# Reading a minibinder's interface, one change at a time

The surface this binder covers combines strands, helices and loops, with exposed leucines and aromatic rings lying among charged side chains. It belongs to a bacterial aldehyde ferredoxin oxidoreductase C-terminal domain-containing protein, and the sequence here may be just one domain of it.

Target sequence: MKHELWTEGEKSQTFCLSGPRGDSARGLLGPGAKLAWTCEASSYFEAMTKYYEYMGWGEYKSGFPEQDKKTYKELGWE

Starting design, a helical minibinder of 76 residues: SKYVNVDIKGMTISKFIEILVDYIKEGKLTLEEAAEELIDFLMKRLGMTKREVRLVMQIDDKSIVKMIAGKLKAQQ

Here is the predicted structure of the unmutated complex.
């Protein structure tokens, strides 16, 4: 599934799913928000790993690795 | 919220993060406490549980800490 990183200058950044599952998150953005980056990922864990890599934050380590590694297909989202 | 008592009705994420950054600069809040406050803000603004916010927002306490720490560093 496609994921989006939204930025509002240096004030905030918001990482969410494209499409309807990200609508609630995008609804909290201000009028100056810009789409800065996108990625494809099959799970929450993969998405967060790519996000951390893009940001230069090192390796993503999940507190819930079994849950987070379930694919979006396994969850019935795609 | 435990540390931040402001009217959040209609408030954007960016505006709330500005408030958190100001509190940190004033010594009223740690980065970890700011992450807790942002999660609480999202729960209240969206009418969601902490688990639901995590799944909808692709967010956790560690990513918030890193993001806010980056914002503080960029303002120097």
């Amino acid at each position: 599934m496609k994921h989006e990183l939204w930025t509002e200058g240096e004030k905030s950044q918001t990482f969410c799913l494209s499409g309807p599952r990200g609508d609630s998150a995008r609804g909290l953005l201000g009028p100056g928000a810009k789409l800065a980056w996108t990625c494809e990922a099959s799970s929450y864990f993969e998405a967060m790993t790519k996000y951390y890599e893009y940001m230069g934050w090192g390796e993503y380590k999940s507190g819930f690795p079994e849950q987070d590694k379930k694919t979006y297909k396994e969850l019935g989202w795609e | 919220s435990k540390y931040v008592n402001v009217d959040i009705k209609g408030m954007t994420i960016s505006k709330f993060i500005e408030i958190l950054v100001d509190y940190i600069k004033e010594g009223k809040l740690t980065l970890e406490e700011a992450a807790e406050e942002l999660i609480d803000f999202l729960m209240k603004r969206l009418g969601m549980t902490k688990r639901e916010v995590r799944l909808v927002m692709q967010i956790d306490d560690k990513s918030i800490v890193k993001m806010i720490a980056g914002k503080l560093k960029a303002q120097q």

All structures and binding outcomes here come from a computational model, and none is measured. Each step makes one change to the reference, meaning the best design so far, which at first is the starting design.

## Step 1: position 12

Q: Would you keep or drop a change of T to I at position 12?

A: Drop it; predicted binding suffers badly. In the reference, T12 sits in a binder loop and only grazes target L28, L29 and G30. With isoleucine, the model cannot place the binder reliably. Such light contacts hardly explain the loss, but threonine's hydroxyl may stabilize the start of the binder's first helix.

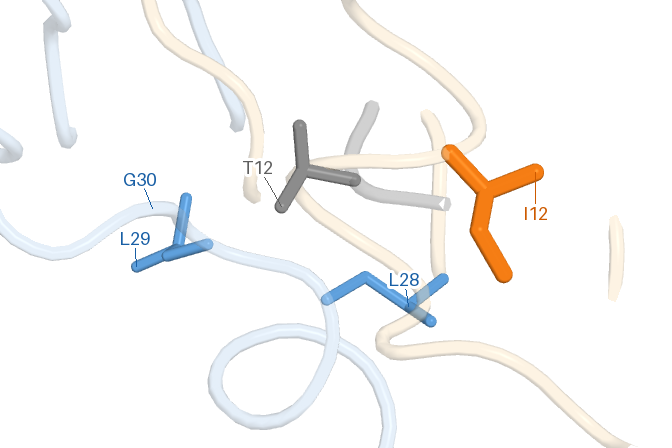
T to I at position 12, overlaid on the reference pose, with the old side chain gray, the new one orange and target L28, L29 and G30 blue. These views use one predicted model apiece and draw its polar contacts as dashes; the text counts only contacts that most of the models share.

## Step 2: position 60

Q: What does D to K at position 60 do to binding?

A: Negative, and the predicted loss is large. Binder D60, in a loop, hydrogen-bonds to target Y60, whereas the lysine variant has no dependable bound arrangement. Lysine is longer, carries the opposite charge and cannot accept that bond, any of which could matter.

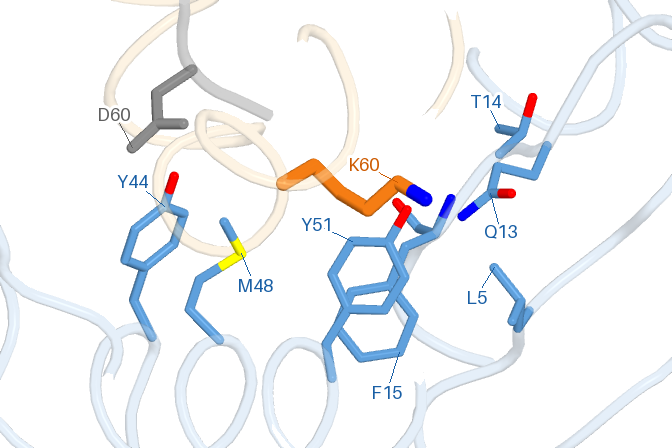
D to K at position 60, overlaid on the reference pose, with target F15, Y44, M48 and Y51.

## Step 3: position 12

Q: Might T to F at position 12 be expected to weaken binding?

A: Yes, much poorer binding is expected. Threonine's glancing contact with target L28, L29 and G30 gives way to a complex too uncertain to interpret. Phenylalanine and isoleucine both add bulk and remove the hydroxyl, suggesting that this binder loop needs something small and polar.

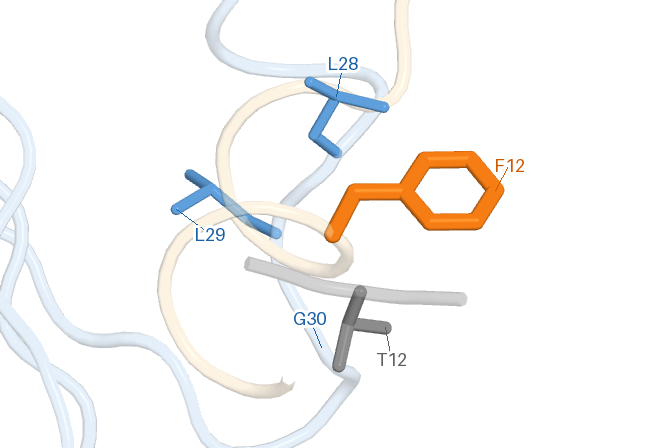
T to F at position 12, overlaid on the reference pose beside target L28, L29 and G30.

## Step 4: position 58

Q: If we swap Q to G at position 58, does the binder hold on any differently?

A: Yes, it is predicted to hold on better. The binder's loop glutamine rests against target H3, F15 and Y44, while glycine only brushes target F15, Y44, M48 and Y51. However, binder L55 now packs against target Y44. Removing the side chain may let the loop and the preceding helix settle more comfortably on this aromatic patch. The G58 variant becomes the reference.

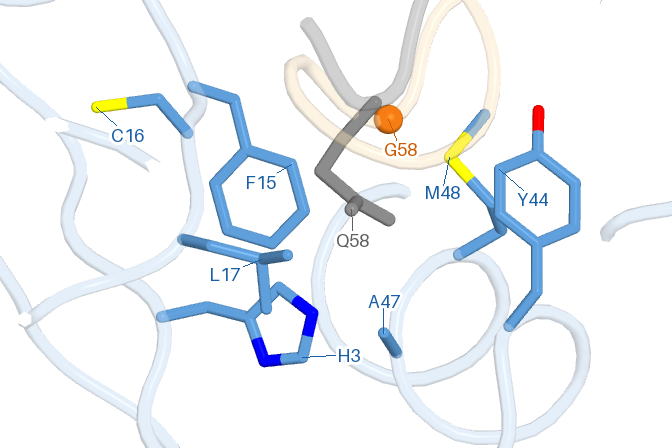
Q to G at position 58, with target H3, F15, Y44 and M48.

## Step 5: position 60

Q: Does D to W at position 60 make a stronger binder than the reference?

A: No, a far weaker one in the prediction. Aspartate offers a hydrogen bond to target Y60; with tryptophan, no convincing complex emerges. A large ring fails as lysine does, so this binder loop probably depends on aspartate's compact shape or its acidic group.

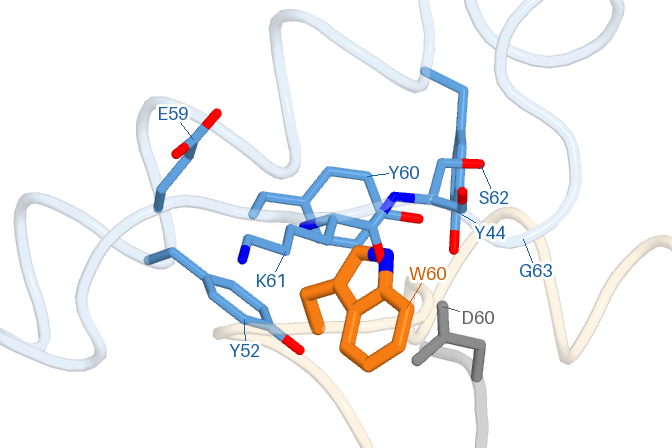
D to W at position 60, overlaid on the reference pose near target Y44, Y52 and Y60.

## Step 6: position 46

Q: Would you keep or drop L to K at position 46?

A: Drop it; computed binding falls sharply. L46, in binder helix 2, lies against target S24 and L28, and the lysine variant cannot be positioned with confidence. Two leucines shield each other from water, so putting a charge into that contact is probably costly.

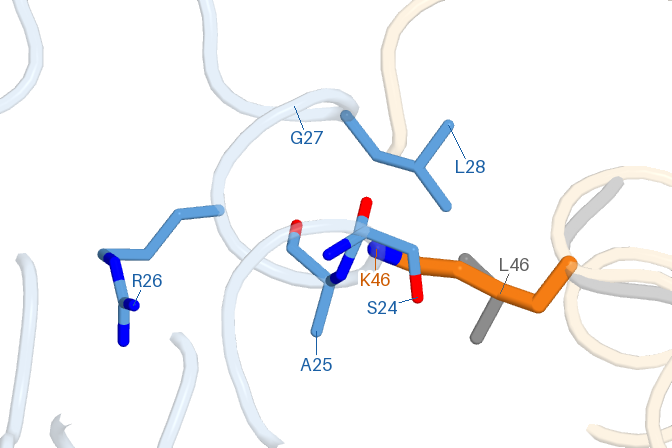
L to K at position 46, overlaid on the reference pose beside target S24, A25 and L28.

## Step 7: position 55

Q: What verdict describes the effect of L to E at position 55?

A: Negative, by a wide predicted margin. From binder helix 3, L55 nestles against target Y44 and W77. Glutamate leaves the binder's placement uncertain. Its carboxylate prefers water or a positive partner, so it is likely a poor match for these rings.

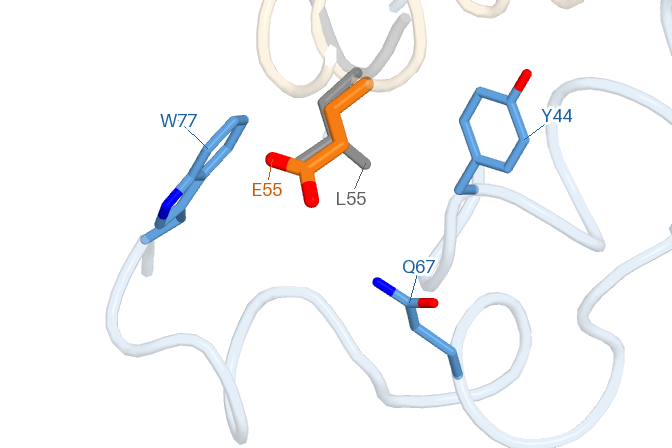
L to E at position 55, overlaid on the reference pose near target Y44, Q67 and W77.

## Step 8: position 45

Q: Might the variant with R to E at position 45 bind more poorly?

A: Yes, far poorer binding is expected. Both side chains reach from binder helix 2 to target L28, so the local contact does not explain it. Elsewhere, binder S14 stops packing against target E8, and binder D60 loses its hydrogen bond to target Y60. The charge reversal may shift how the whole binder sits.

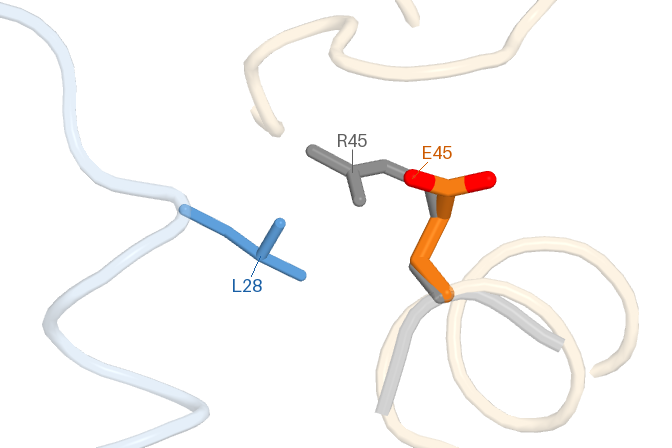
R to E at position 45, beside target L28.

## Step 9: position 57

Q: If we swap M to S at position 57, does the binder's grip change?

A: Yes, in the model it loses much of its hold. M57, in binder helix 3, presses against target A25, while serine only skims target F15, C16 and A25. The backbone hydrogen bond from binder V56 to target L17 disappears, as does the salt bridge from binder E18 to target K11. Methionine seems to fill a space that serine cannot.

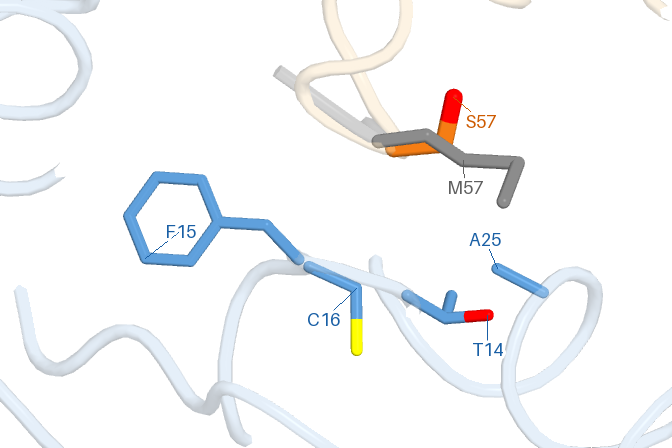
M to S at position 57, with target T14, F15, C16 and A25.

## Step 10: position 31

Q: Is the variant with L to I at position 31 a stronger binder than the reference?

A: No, the two are predicted to be about equivalent. At this position in binder helix 2, neither residue makes lasting contact with the target. Exchanging similar hydrophobic side chains presumably disturbs little, and the reference keeps leucine.

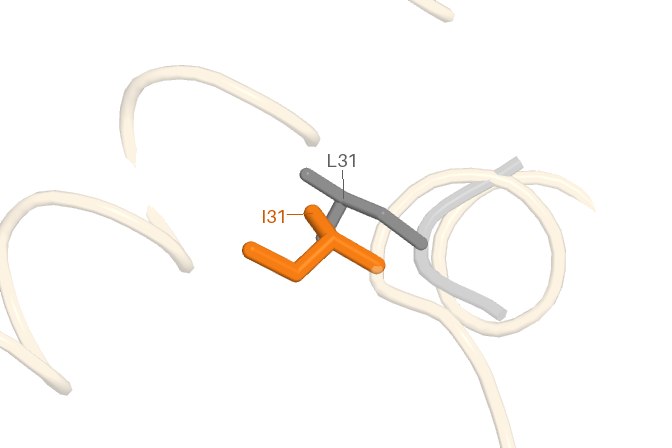
L to I at position 31, with no target residue near enough to draw.

## Step 11: position 55

Q: Would you keep or drop L to P at position 55?

A: Drop it; predicted binding suffers. Leucine meets both target Y44 and W77, but proline retains only W77. Binder K71 also loses its hydrogen bond to the backbone of target E10. Proline is nonpolar, which may be why it costs less than glutamate, but it has a short reach and can strain a helix.

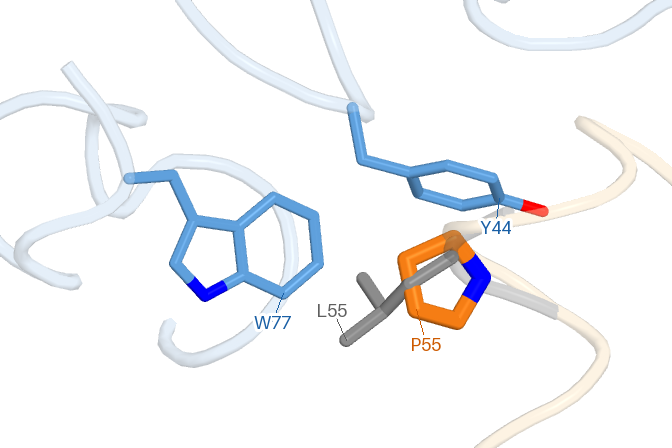
L to P at position 55, beside target Y44 and W77.

## Step 12: position 57

Q: How does M to N at position 57 affect binding?

A: Negatively, with a steep computed decline. Methionine's packing against target A25 dwindles to faint contact with target F15, C16 and A25. Binder L55 leaves target W77, and binder V56 again loses its backbone bond to target L17. Like serine, asparagine may be too short and polar to keep helix 3 seated.

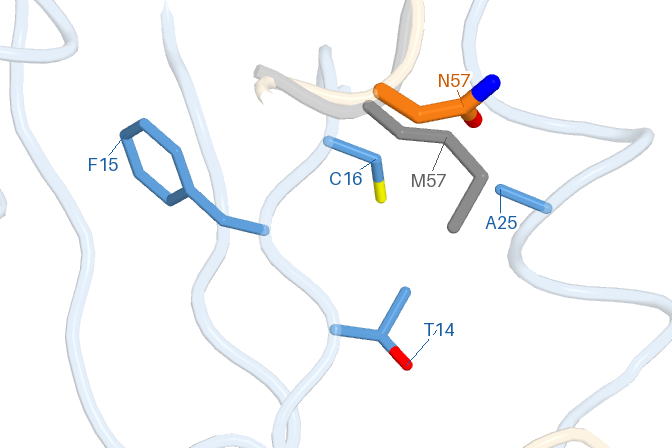
M to N at position 57, with target T14, F15, C16 and A25.

## Step 13: position 57

Q: Should we expect poorer binding from M to Y at position 57?

A: Yes, the prediction is much poorer. Tyrosine preserves the contact with target A25 and adds target T14, yet binder S14 loses its hydrogen bond to target E8. Bulk alone is evidently not enough. Together, the replacements suggest that this site suits a flexible, nonpolar side chain of methionine's size.

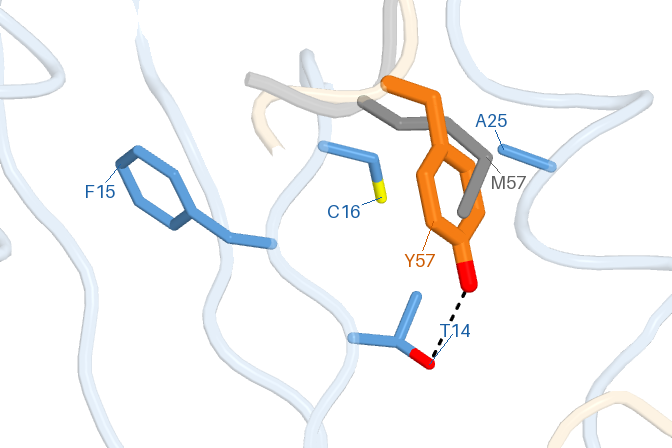
M to Y at position 57, with target T14, F15, C16 and A25.

## Step 14: position 62

Q: If we swap K to Y at position 62, does the binder hold on any differently?

A: Not really; modelled binding is about the same. Lysine, in binder helix 4, lightly brushes target Y52 and K61, whereas tyrosine packs against Y52. Binder D60 gains a hydrogen bond to that same ring, and binder S63 meets target W57. Meanwhile, binder S14 stops packing against target E8, and binder E18 loses both its packing and its salt bridge with target K11. Gains and losses appear to cancel, and the reference keeps lysine.

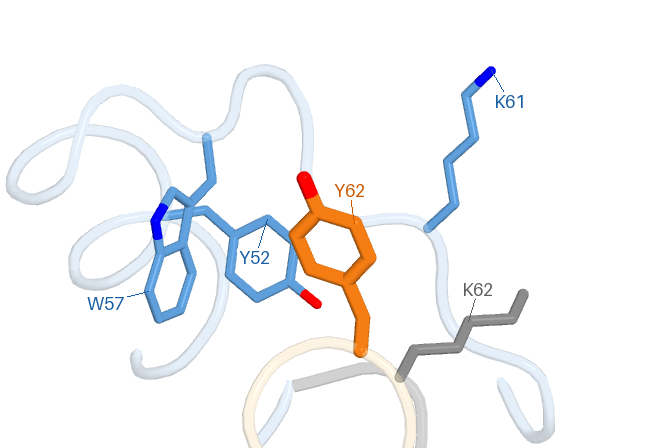
K to Y at position 62, with target Y52, W57 and K61.

## Step 15: position 60

Q: With G58 now in the binder, does D to K at position 60 give stronger binding than the reference?

A: No, it is again predicted to be far weaker. Replacing the aspartate that bonds to target Y60 leaves no trustworthy model of the complex. Whatever freedom the nearby glycine gives the loop, it seems insufficient to accommodate lysine.

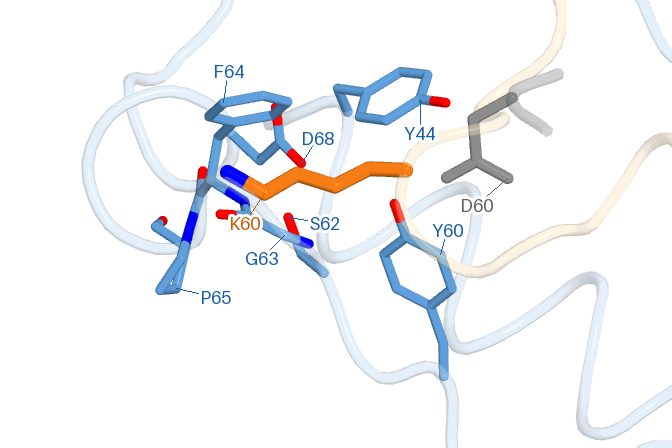
D to K at position 60, overlaid on the reference pose near target Y44, Y60, F64 and D68.

## Step 16: position 71

Q: Would you keep or drop K to L at position 71?

A: Keep it; predicted binding improves. K71, in binder helix 4, lies against target E10 and K11 and hydrogen-bonds to the E10 backbone. Leucine gives up that bond but packs along target E10, K11 and S12. Binder A74 now touches target E10, and binder Q75 takes over the bond to its backbone. Leucine may help the helix end lie snugly here, since even charged residues offer carbon surfaces for packing. The reference now carries G58 and L71.

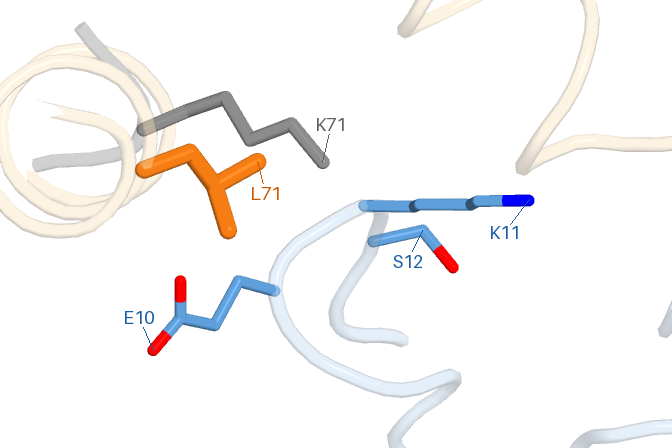
K to L at position 71, beside target E10, K11 and S12.

## Step 17: position 54

Q: What is the effect of R to M at position 54?

A: Positive, according to the prediction. R54, in binder helix 3, contacts target Y44 and F64 and forms a salt bridge with target D68. Methionine keeps only the Y44 contact, but binder R51 takes over the salt bridge. Binder V56 also meets target W77, and the backbone of binder I59 regains a hydrogen bond to target Y44 seen in the starting design. An uncharged side chain may fit better beside this ring while a neighbor handles the charge. M54 joins the reference.

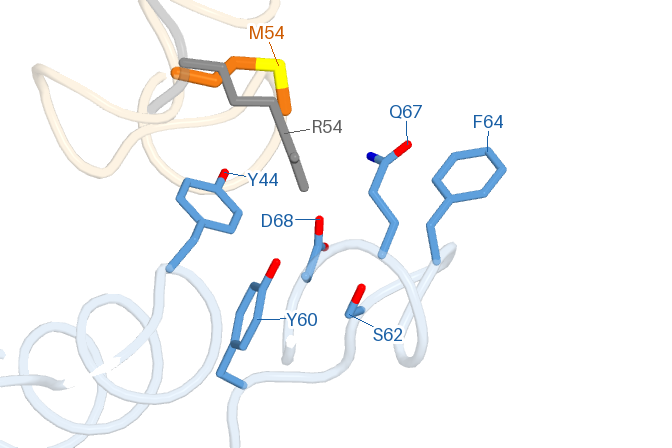
R to M at position 54, with target Y44, F64, Q67 and D68.

## The resulting design

The best design of the series combines Q to G at position 58, K to L at position 71 and R to M at position 54. Its predicted binding is far better than that of the starting design, and its interface is modelled with confidence.

Final sequence: SKYVNVDIKGMTISKFIEILVDYIKEGKLTLEEAAEELIDFLMKRLGMTKREVMLVMGIDDKSIVKMIAGLLKAQQ

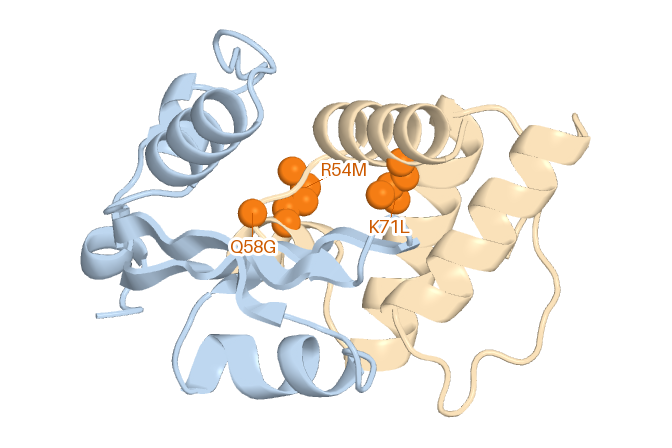
The whole final complex, with the target pale blue, the binder pale orange and the side chains that differ from the start as orange spheres.

## What this target wants from a binder

The predictions favor a nonpolar center: binder L46 against target S24 and L28, binder M57 against target A25, and binder M54, L55 and V56 across the patch formed by target Y44 and W77. Backbone hydrogen bonds accompany this packing, linking binder I13, V56 and I59 to target L28, L17 and Y44, respectively.

Around that center, they favor glycine at binder position 58 and leucine at 71, with binder R51 pairing with target D68 and binder Q75 bonding to the backbone of target E10. Binder S63, K66 and M67 cover target Y52 and W57, though no step tests them.

They also favor retaining the binder's small polar T12, positive R45 and acidic D60, even though the D60 hydrogen bond is not among the final design's contacts. The changes to avoid in the binder are bulky hydrophobic residues at 12, charge reversal at 45 or 60, tryptophan at 60, charges at 46 or 55, proline at 55, and short polar residues or tyrosine at 57. Extra contacts at one position do not ensure better predicted binding, so judge each change by its effect on the whole interface.